# Fitting a minibinder to a four-helix bundle

An arginine on one of the target's helices offers a binder both a charged tip to pair with and a long stalk to lean against. Around it lie lysines, a valine and several isoleucines. The target is a four-helix bundle protein from the Patescibacteria group, and its partner here is a 90-residue minibinder.

Target sequence: MEDKNKKYINSFSDLDVYQRLSRLRKVVLIKIIVKLPKEERYDLIDQMRRACKAACAILAEGFAKRFQINHWKKYLTDVIGECNEMIDHLTVVQDIYSEYVNKDSIQIIKNEYEIAIKQLVTLGKSWISYHQNK

Starting binder: SKKRRKVAEKIYAILKDIASDAAKEGDKLDEEEIKAEALAEIKEELAEEDDDDDDDDDDDDVSEDYLIDVAEDLVEIAVDIVEEKKKKKQ

Computed backbone of the complex, before any changes:
């Protein structure tokens, strides 16, 4: 039988989408931006570094404020914005820097960010439904 | 190319499957071993497909270096997914 108390979310790190975004942050920082040309160090690389970190940090901050529904929704929307920013940056990598970074690996990473966006949308909807039914 | 994209997606799936099997058997998840097993499996599959030699431009297709690059890019994600699932089953 389903047990509504079987999986209790006590921390932002319990969220499936946070774990996905954390994995993506790691691969971007460790595997992807290190391959980009040095002229991007203070441009594309810096932007990607900040956006992938921001997606995780904003989600963690929003989770602390989740019982204020309007705040939670706003934070989730901001996380989606950072995910879209990362998808756009990865598109630049794929289109312009494919001689440095495998473009098919990039597509797989972009697909993972799309999944994260869907998870964030679902998370917002389920949280609102939960509070309305309590 | 579409052929390369399909191979990359298959490597990613194989990496996850191998990591999952290792975790079910209680083995420690070793990224280098998982990469080596995935590369061996995909090379075997590609060798079977290339026995007919129907592709004219195989040089722009799938080199060993390409396979290694994709596996290196993605193995850590695959391992982390499997390890995260183990923690959630407590």
């Amino acid at each position: 039988m389903e047990d509504k108390n079987k999986k209790y979310i006590n921390s932002f790190s319990d969220l499936d989408v946070y774990q996905r975004l954390s994995r993506l942050r790691k691969v971007v920082l460790i595997k992807i931006i290190v391959k980009l040309p040095k002229e991007e160090r203070y441009d594309l690389i810096d932007q990607m570094r900040r956006a992938c970190k921001a997606a995780c940090a904003i989600l963690a901050e929003g989770f602390a404020k989740r019982f204020q529904i309007n705040h939670w929704k706003k934070y989730l929307t901001d996380v989606i914005g950072e995910c879209n920013e990362m998808i756009d940056h990865l598109t630049v990598v794929q289109d312009i820097y494919s001689e440095y970074v495998n473009k098919d690996s990039i597509q797989i990473i972009k697909n993972e960010y799309e999944i994260a966006i869907k998870q964030l949308v679902t998370l917002g909807k389920s949280w609102i439904s939960y509070h309305q039914n309590k | 190319s579409k052929k390369r994209r399909k191979v990359a997606e298959k490597i990613y799936a194989i990496l996850k499957d191998i990591a999952s099997d290792a975790a079910k058997e209680g083995d420690k998840l070793d990224e280098e071993e998982i990469k080596a097993e995935a590369l061996a499996e995909i090379k075997e599959e590609l060798a079977e497909e290339d026995d007919d030699d129907d592709d004219d431009d195989d040089d722009d297709d799938v080199s060993e270096d390409y396979l290694i690059d994709v596996a290196e890019d993605l193995v850590e994600i695959a391992v982390d997914i499997v390890e995260e699932k183990k923690k959630k089953k407590q």

Every structure here comes from a model, and every effect on binding is predicted from those structures, not measured.

The binder's third helix makes most of the starting interface, meeting target residues that include that arginine, R23, along with K26, V27, K31 and S105. Its first helix reaches target D104, Q107, I108 and E112. Each mutant carries substitutions in the binder and is compared with the working design, the best sequence so far.

## D to E at position 80

Binder D80, on the third helix, rests against target R23 and forms a salt bridge with target K26. Built into the working design, this substitution is predicted to loosen binding, and it is dropped.

E80 keeps the same partners, so the contacts do not explain the loss. A longer, more flexible side chain may cost more to hold in place.

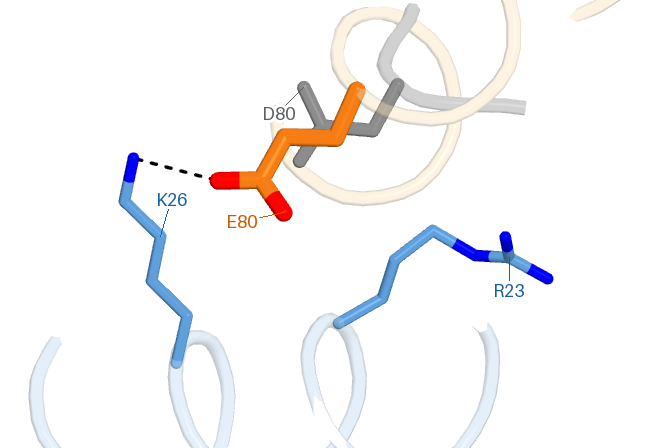
D to E at position 80 beside target R23 and K26, with the old side chain gray, the new one orange and target residues blue. Throughout, dashed lines are the polar contacts of just the one model drawn; the discussion ignores those that don't recur across predictions.

## E to D at position 72 and E to L at position 76

On the third helix, E72 makes a salt bridge and a backbone hydrogen bond with target K31, while E76 lies against target K26 and pairs with its charge. Given these substitutions, the binder is predicted to bind better, and both enter the working design.

D72 keeps the links to K31 and adds a salt bridge to target K35. L76 gives up its salt bridge but nestles among target K26, I30 and K31. Lysine is hydrocarbon for most of its length, so this patch plausibly suits leucine, though this mutant alone cannot divide the credit.

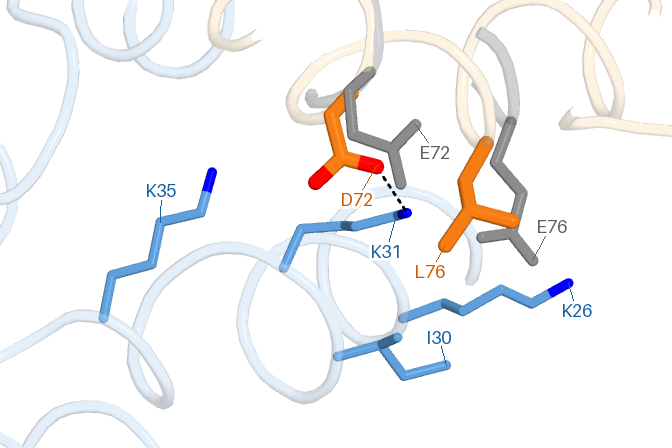
E to D at position 72 and E to L at position 76, with target K26, I30, K31 and K35.

## D to Y at position 73 and D to E at position 80

Third-helix D73 forms a salt bridge with target K35 and a hydrogen bond with target S105. D80 meets target R23 and K26. The sequence containing both substitutions binds far more loosely in the model and is discarded.

Y73 touches target I32, K35, N102 and S105, hydrogen bonding to K35 and the N102 backbone, but the salt bridge is gone. E80 keeps its partners, while binder R5 loses target Q107 and binder L76 loses target I30. The bulky, neutral ring may unsettle the fit, although E80 was already unfavorable alone.

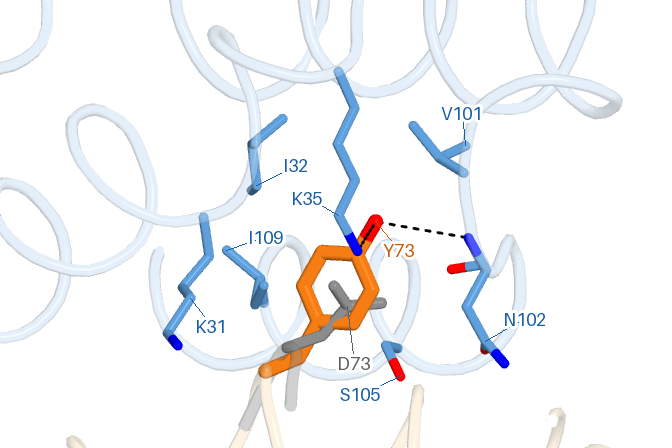
D to Y at position 73, with target residues including I32, K35, N102 and S105.

## K to Q at position 35

The binder's own K35, on its second helix, sits near the like charge of target K31. The mutant complex is predicted to hold about as tightly as the working design, so the lysine stays.

Q35 makes no lasting contact with the target. Any repulsion it relieves is probably small, since lysine tips can swing apart.

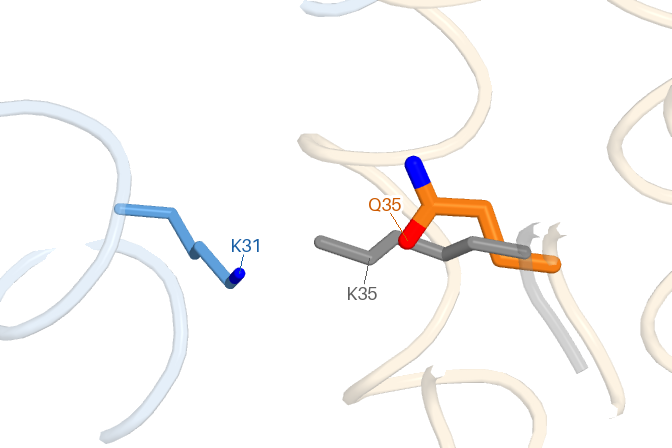
K to Q at binder position 35, near target K31.

## L to W at position 74 and E to W at position 84

Both positions are on the third helix. L74 sits against target S105 and I108, while E84 touches target Q19 and forms a salt bridge with target R23. Predicted affinity for this mutant is lower, and neither tryptophan is kept.

W74 hydrogen bonds to S105 and extends its contacts to target I109. W84 meets target S13 and hydrogen bonds to Q19 but leaves R23, which binder I77 now touches. Crowding at 74 or the lost charge pair at 84 could outweigh the new contacts.

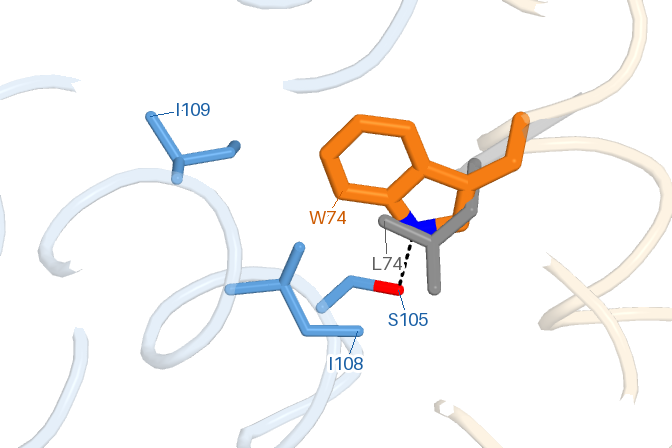
L to W at position 74, with target S105, I108 and I109.

## E to A at position 9 and I to L at position 81

First-helix E9 leans on target I108, and third-helix I81 on target R23. With these substitutions, computed binding drops, and the working design stands.

A9 hardly reaches I108, L81 still meets R23, and binder R5 slips off target Q107. Thinner packing by the first helix is a reasonable explanation, but the altered shape at 81 could also matter.

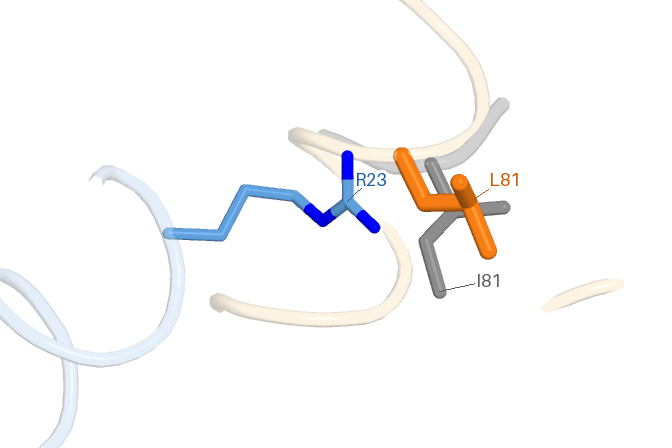
I to L at position 81, beside target R23.

## R to K at position 5 and D to P at position 69

First-helix R5 lies against target Q107, while third-helix D69 has no regular partner on the target. Introducing this pair is predicted to leave binding about the same, and it is not adopted.

K5 only grazes target D104, and P69 stays clear of the target. Lysine preserves the positive charge, which may be enough here. Proline often disrupts helices, but the pair shows no net penalty.

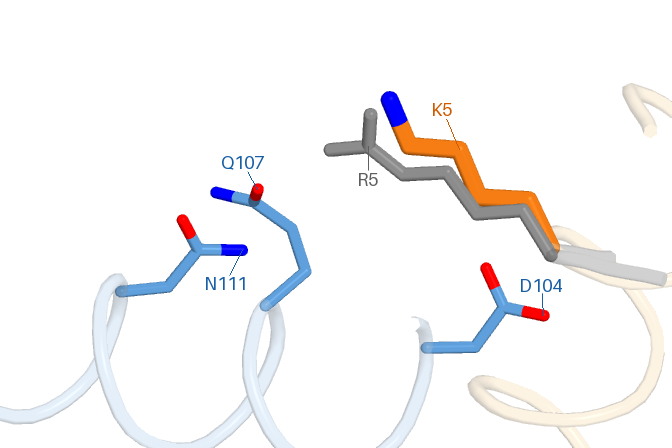
R to K at position 5, with target D104, Q107 and N111.

## D to E at position 58 and K to A at position 87

D58 lies in an acidic binder loop and K87 near the end of the third helix, neither in steady contact with the target. With these substitutions, the binder is expected to bind better, and both join the working design.

Neither E58 nor A87 engages the target, so contacts cannot account for the gain. Alanine might steady the helix, but the two substitutions are not tested separately.

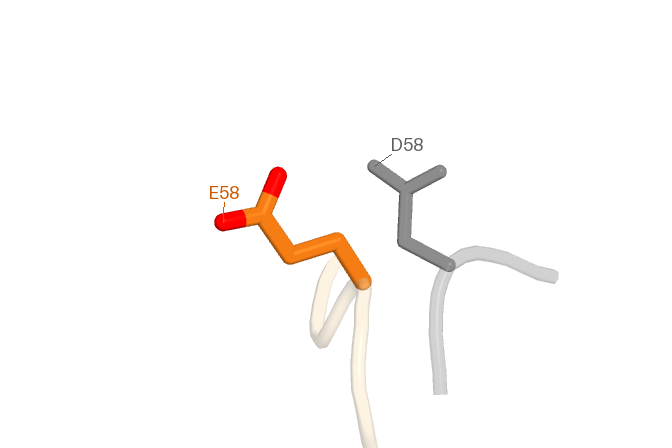
D to E at position 58, with no target residue close enough to draw.

## D to E at position 72

Binder D72 rests on target K31 and pairs with its charge, and this substitution restores the starting residue. The resulting sequence is modelled to bind with roughly unchanged tightness, so D72 remains.

E72 also forms the salt bridge, and binder R5 gains one with target D104. Either acid seems to serve, which points to L76 as the likelier source of the earlier gain at 72 and 76.

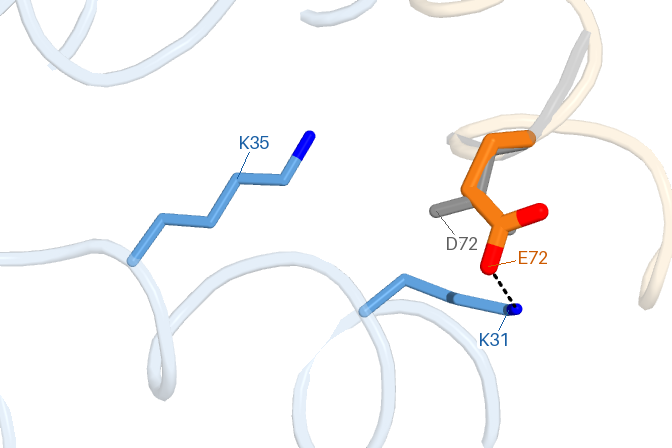
D to E at position 72, with target K31 and K35.

## Y to A at position 66

Third-helix Y66 touches target N102 and hydrogen bonds to target D104. The alanine complex is predicted to be about as tight as the working design, which keeps its tyrosine.

A66 merely brushes N102, and other contacts shuffle. Binder R5 gains a salt bridge to D104, for example, while binder E31 loses one to target K31. The ring appears dispensable, perhaps because such shifts compensate.

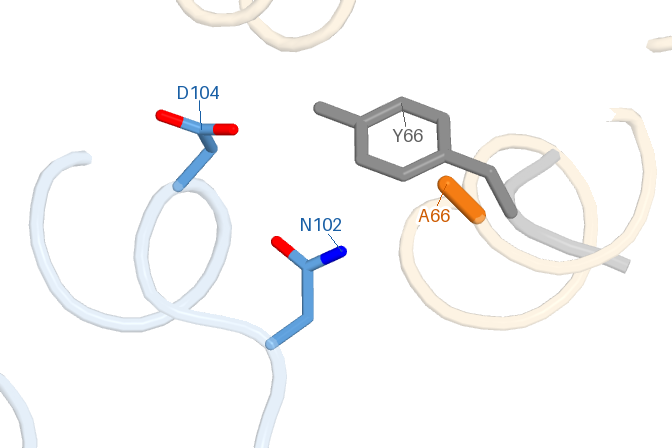
Y to A at position 66, with target N102 and D104.

## R to A at position 5 and L to Q at position 74

Here binder R5 only skims target D104, Q107 and N111, whereas L74 is seated against target S105, I108 and I109. Predicted affinity is far lower for this mutant, and it is set aside.

The model cannot place the binder reliably, so there are no new contacts to read. A polar amide is probably a poor match for the isoleucines, though losing the charge at 5 may contribute.

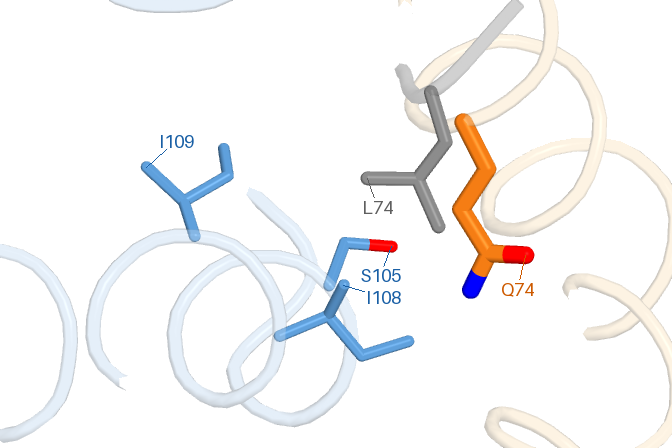
L to Q at position 74, with target S105, I108 and I109.

## A to L at position 8 and L to M at position 74

First-helix A8 lies just within reach of target D104 and I108, and L74 again sits on target S105, I108 and I109. Given this pair, modelled binding falls sharply, and neither substitution is kept.

No dependable arrangement of the complex emerges. Leucine may be too large for position 8, or flexible methionine may fit less well than branched leucine at 74.

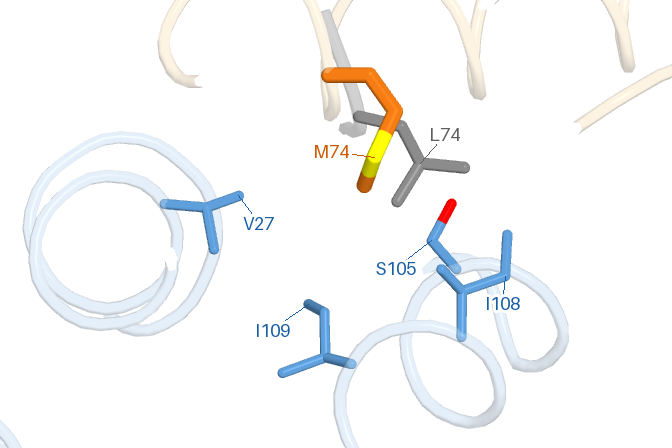
L to M at position 74, with target V27, S105, I108 and I109.

## I to L at position 77

Third-helix I77 contacts target V27. Placed in the working design, leucine is predicted to tighten binding, and it is carried forward.

L77 keeps V27, adds target R23 and L24, and makes a backbone hydrogen bond with R23. Binder R5 also gains a salt bridge to target D104. Leucine is the same size as isoleucine but branches farther from the backbone, which likely lets it cover more of this nonpolar patch.

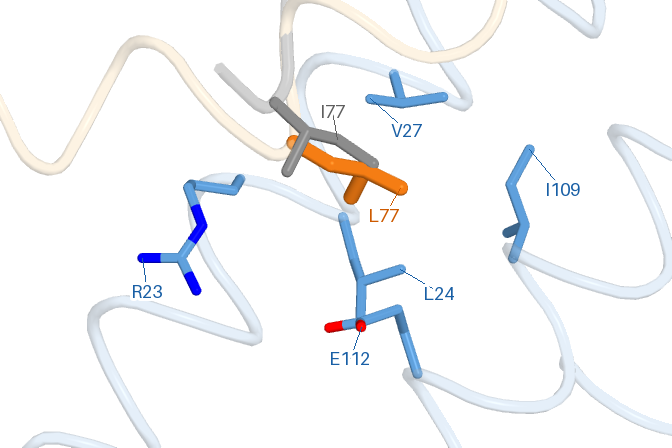
I to L at position 77, with target residues including R23, L24 and V27.

## D to V at position 73

Binder D73 pairs with the charge of target K35 and hydrogen bonds to target S105. Given valine here, the binder is predicted to bind worse, so aspartate stays.

V73 touches target K31, I32 and S105 but can make neither polar link, and binder E31 loses its salt bridge to target K31. Valine and the earlier tyrosine differ greatly in size, yet both remove the acid, suggesting that charge and hydrogen bonding matter more here than added packing.

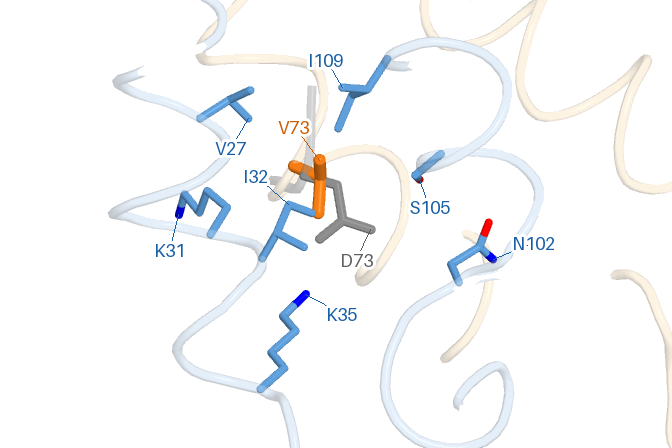
D to V at position 73, with target residues including K31, I32, K35 and S105.

## R to Q at position 5 and D to S at position 69

Binder R5 now forms a salt bridge with target D104 and lies along target Q107, while D69 has no consistent target contact. The sequence with these substitutions is computed to bind more loosely and is not retained.

Q5 touches both of those residues without the salt bridge, and S69 hydrogen bonds to target N102. Among other shifts, binder L74 loses target I109 and binder L77 loses its backbone hydrogen bond to target R23. Since predicted binding stays level in the mutant with lysine at 5 and falls in the one with alanine, lost positive charge is a plausible cause, though each carries a second substitution.

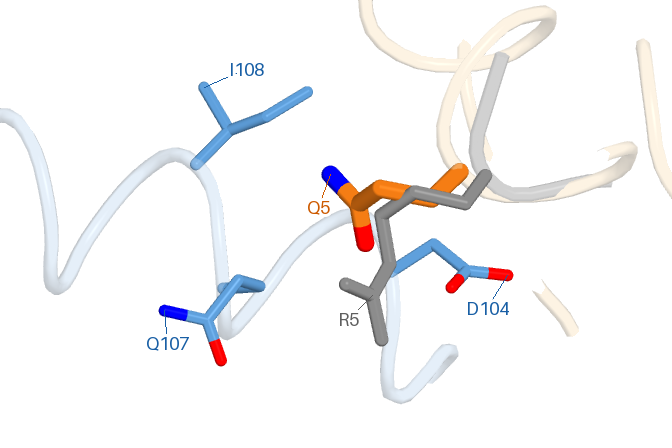
R to Q at position 5, with target D104, Q107 and I108.

## D to N at position 80 and I to V at position 81

Binder D80 and I81 both rest against target R23, and D80 also pairs with target K26. The mutant complex is predicted to hold about as tightly as the working design, which is left unchanged.

N80 scarcely reaches R23, and V81 has no stable target contact. The lost interactions apparently add little, so the earlier penalty for E80 may reflect its extra length.

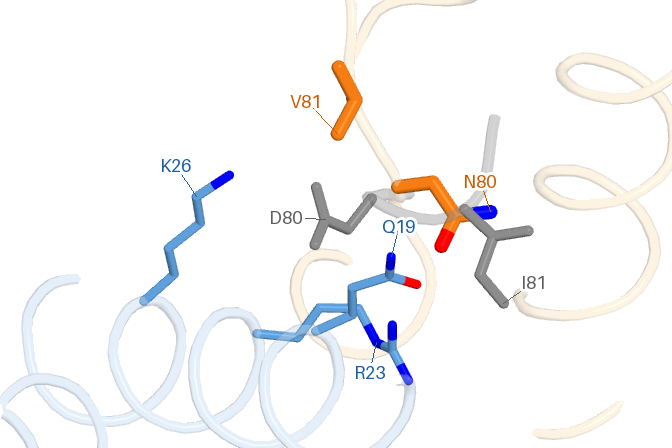
D to N at position 80 and I to V at position 81, with target Q19, R23 and K26.

## The resulting design

The best design carries D to E at position 58, E to D at position 72, E to L at position 76, I to L at position 77 and K to A at position 87. It is predicted to bind far better than the starting binder, and its interface is modelled with confidence.

Final binder: SKKRRKVAEKIYAILKDIASDAAKEGDKLDEEEIKAEALAEIKEELAEEDDDDDDDDEDDDVSEDYLIDVADDLVLLAVDIVEEKKAKKQ

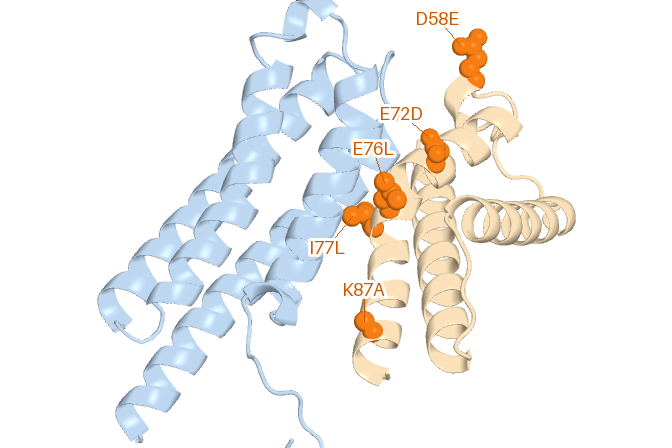
The whole final complex, with the target pale blue, the binder pale orange and side chains that differ from the start as orange spheres.

## What this target wants

The predictions favor a binder whose third helix presents leucines: at 74 against target S105, I108 and I109, at 76 against target K26, I30 and K31, and at 77 against target R23, L24 and V27. The evidence is most direct at 77. Every mutant that replaces L74 fares worse, but each also carries another substitution.

Beside these leucines, the predictions favor aspartate at 73 for target K35 and S105, and either acid at 72 for target K31. The first helix seems best served by a positive side chain at 5 near target D104, with binder E9 and Y12 covering target I108. Binder positions 35 and 66 look more forgiving, as do 80 and 81 when changed together to asparagine and valine. E58 and A87 help as a pair for reasons the contacts leave open.

The predictions argue against trading the acid at 73 for hydrophobic bulk and against lengthening 80 to glutamate. More tentatively, they discourage replacing L74, enlarging position 8, trimming position 9, putting tryptophan at 84 or removing the charge at 5.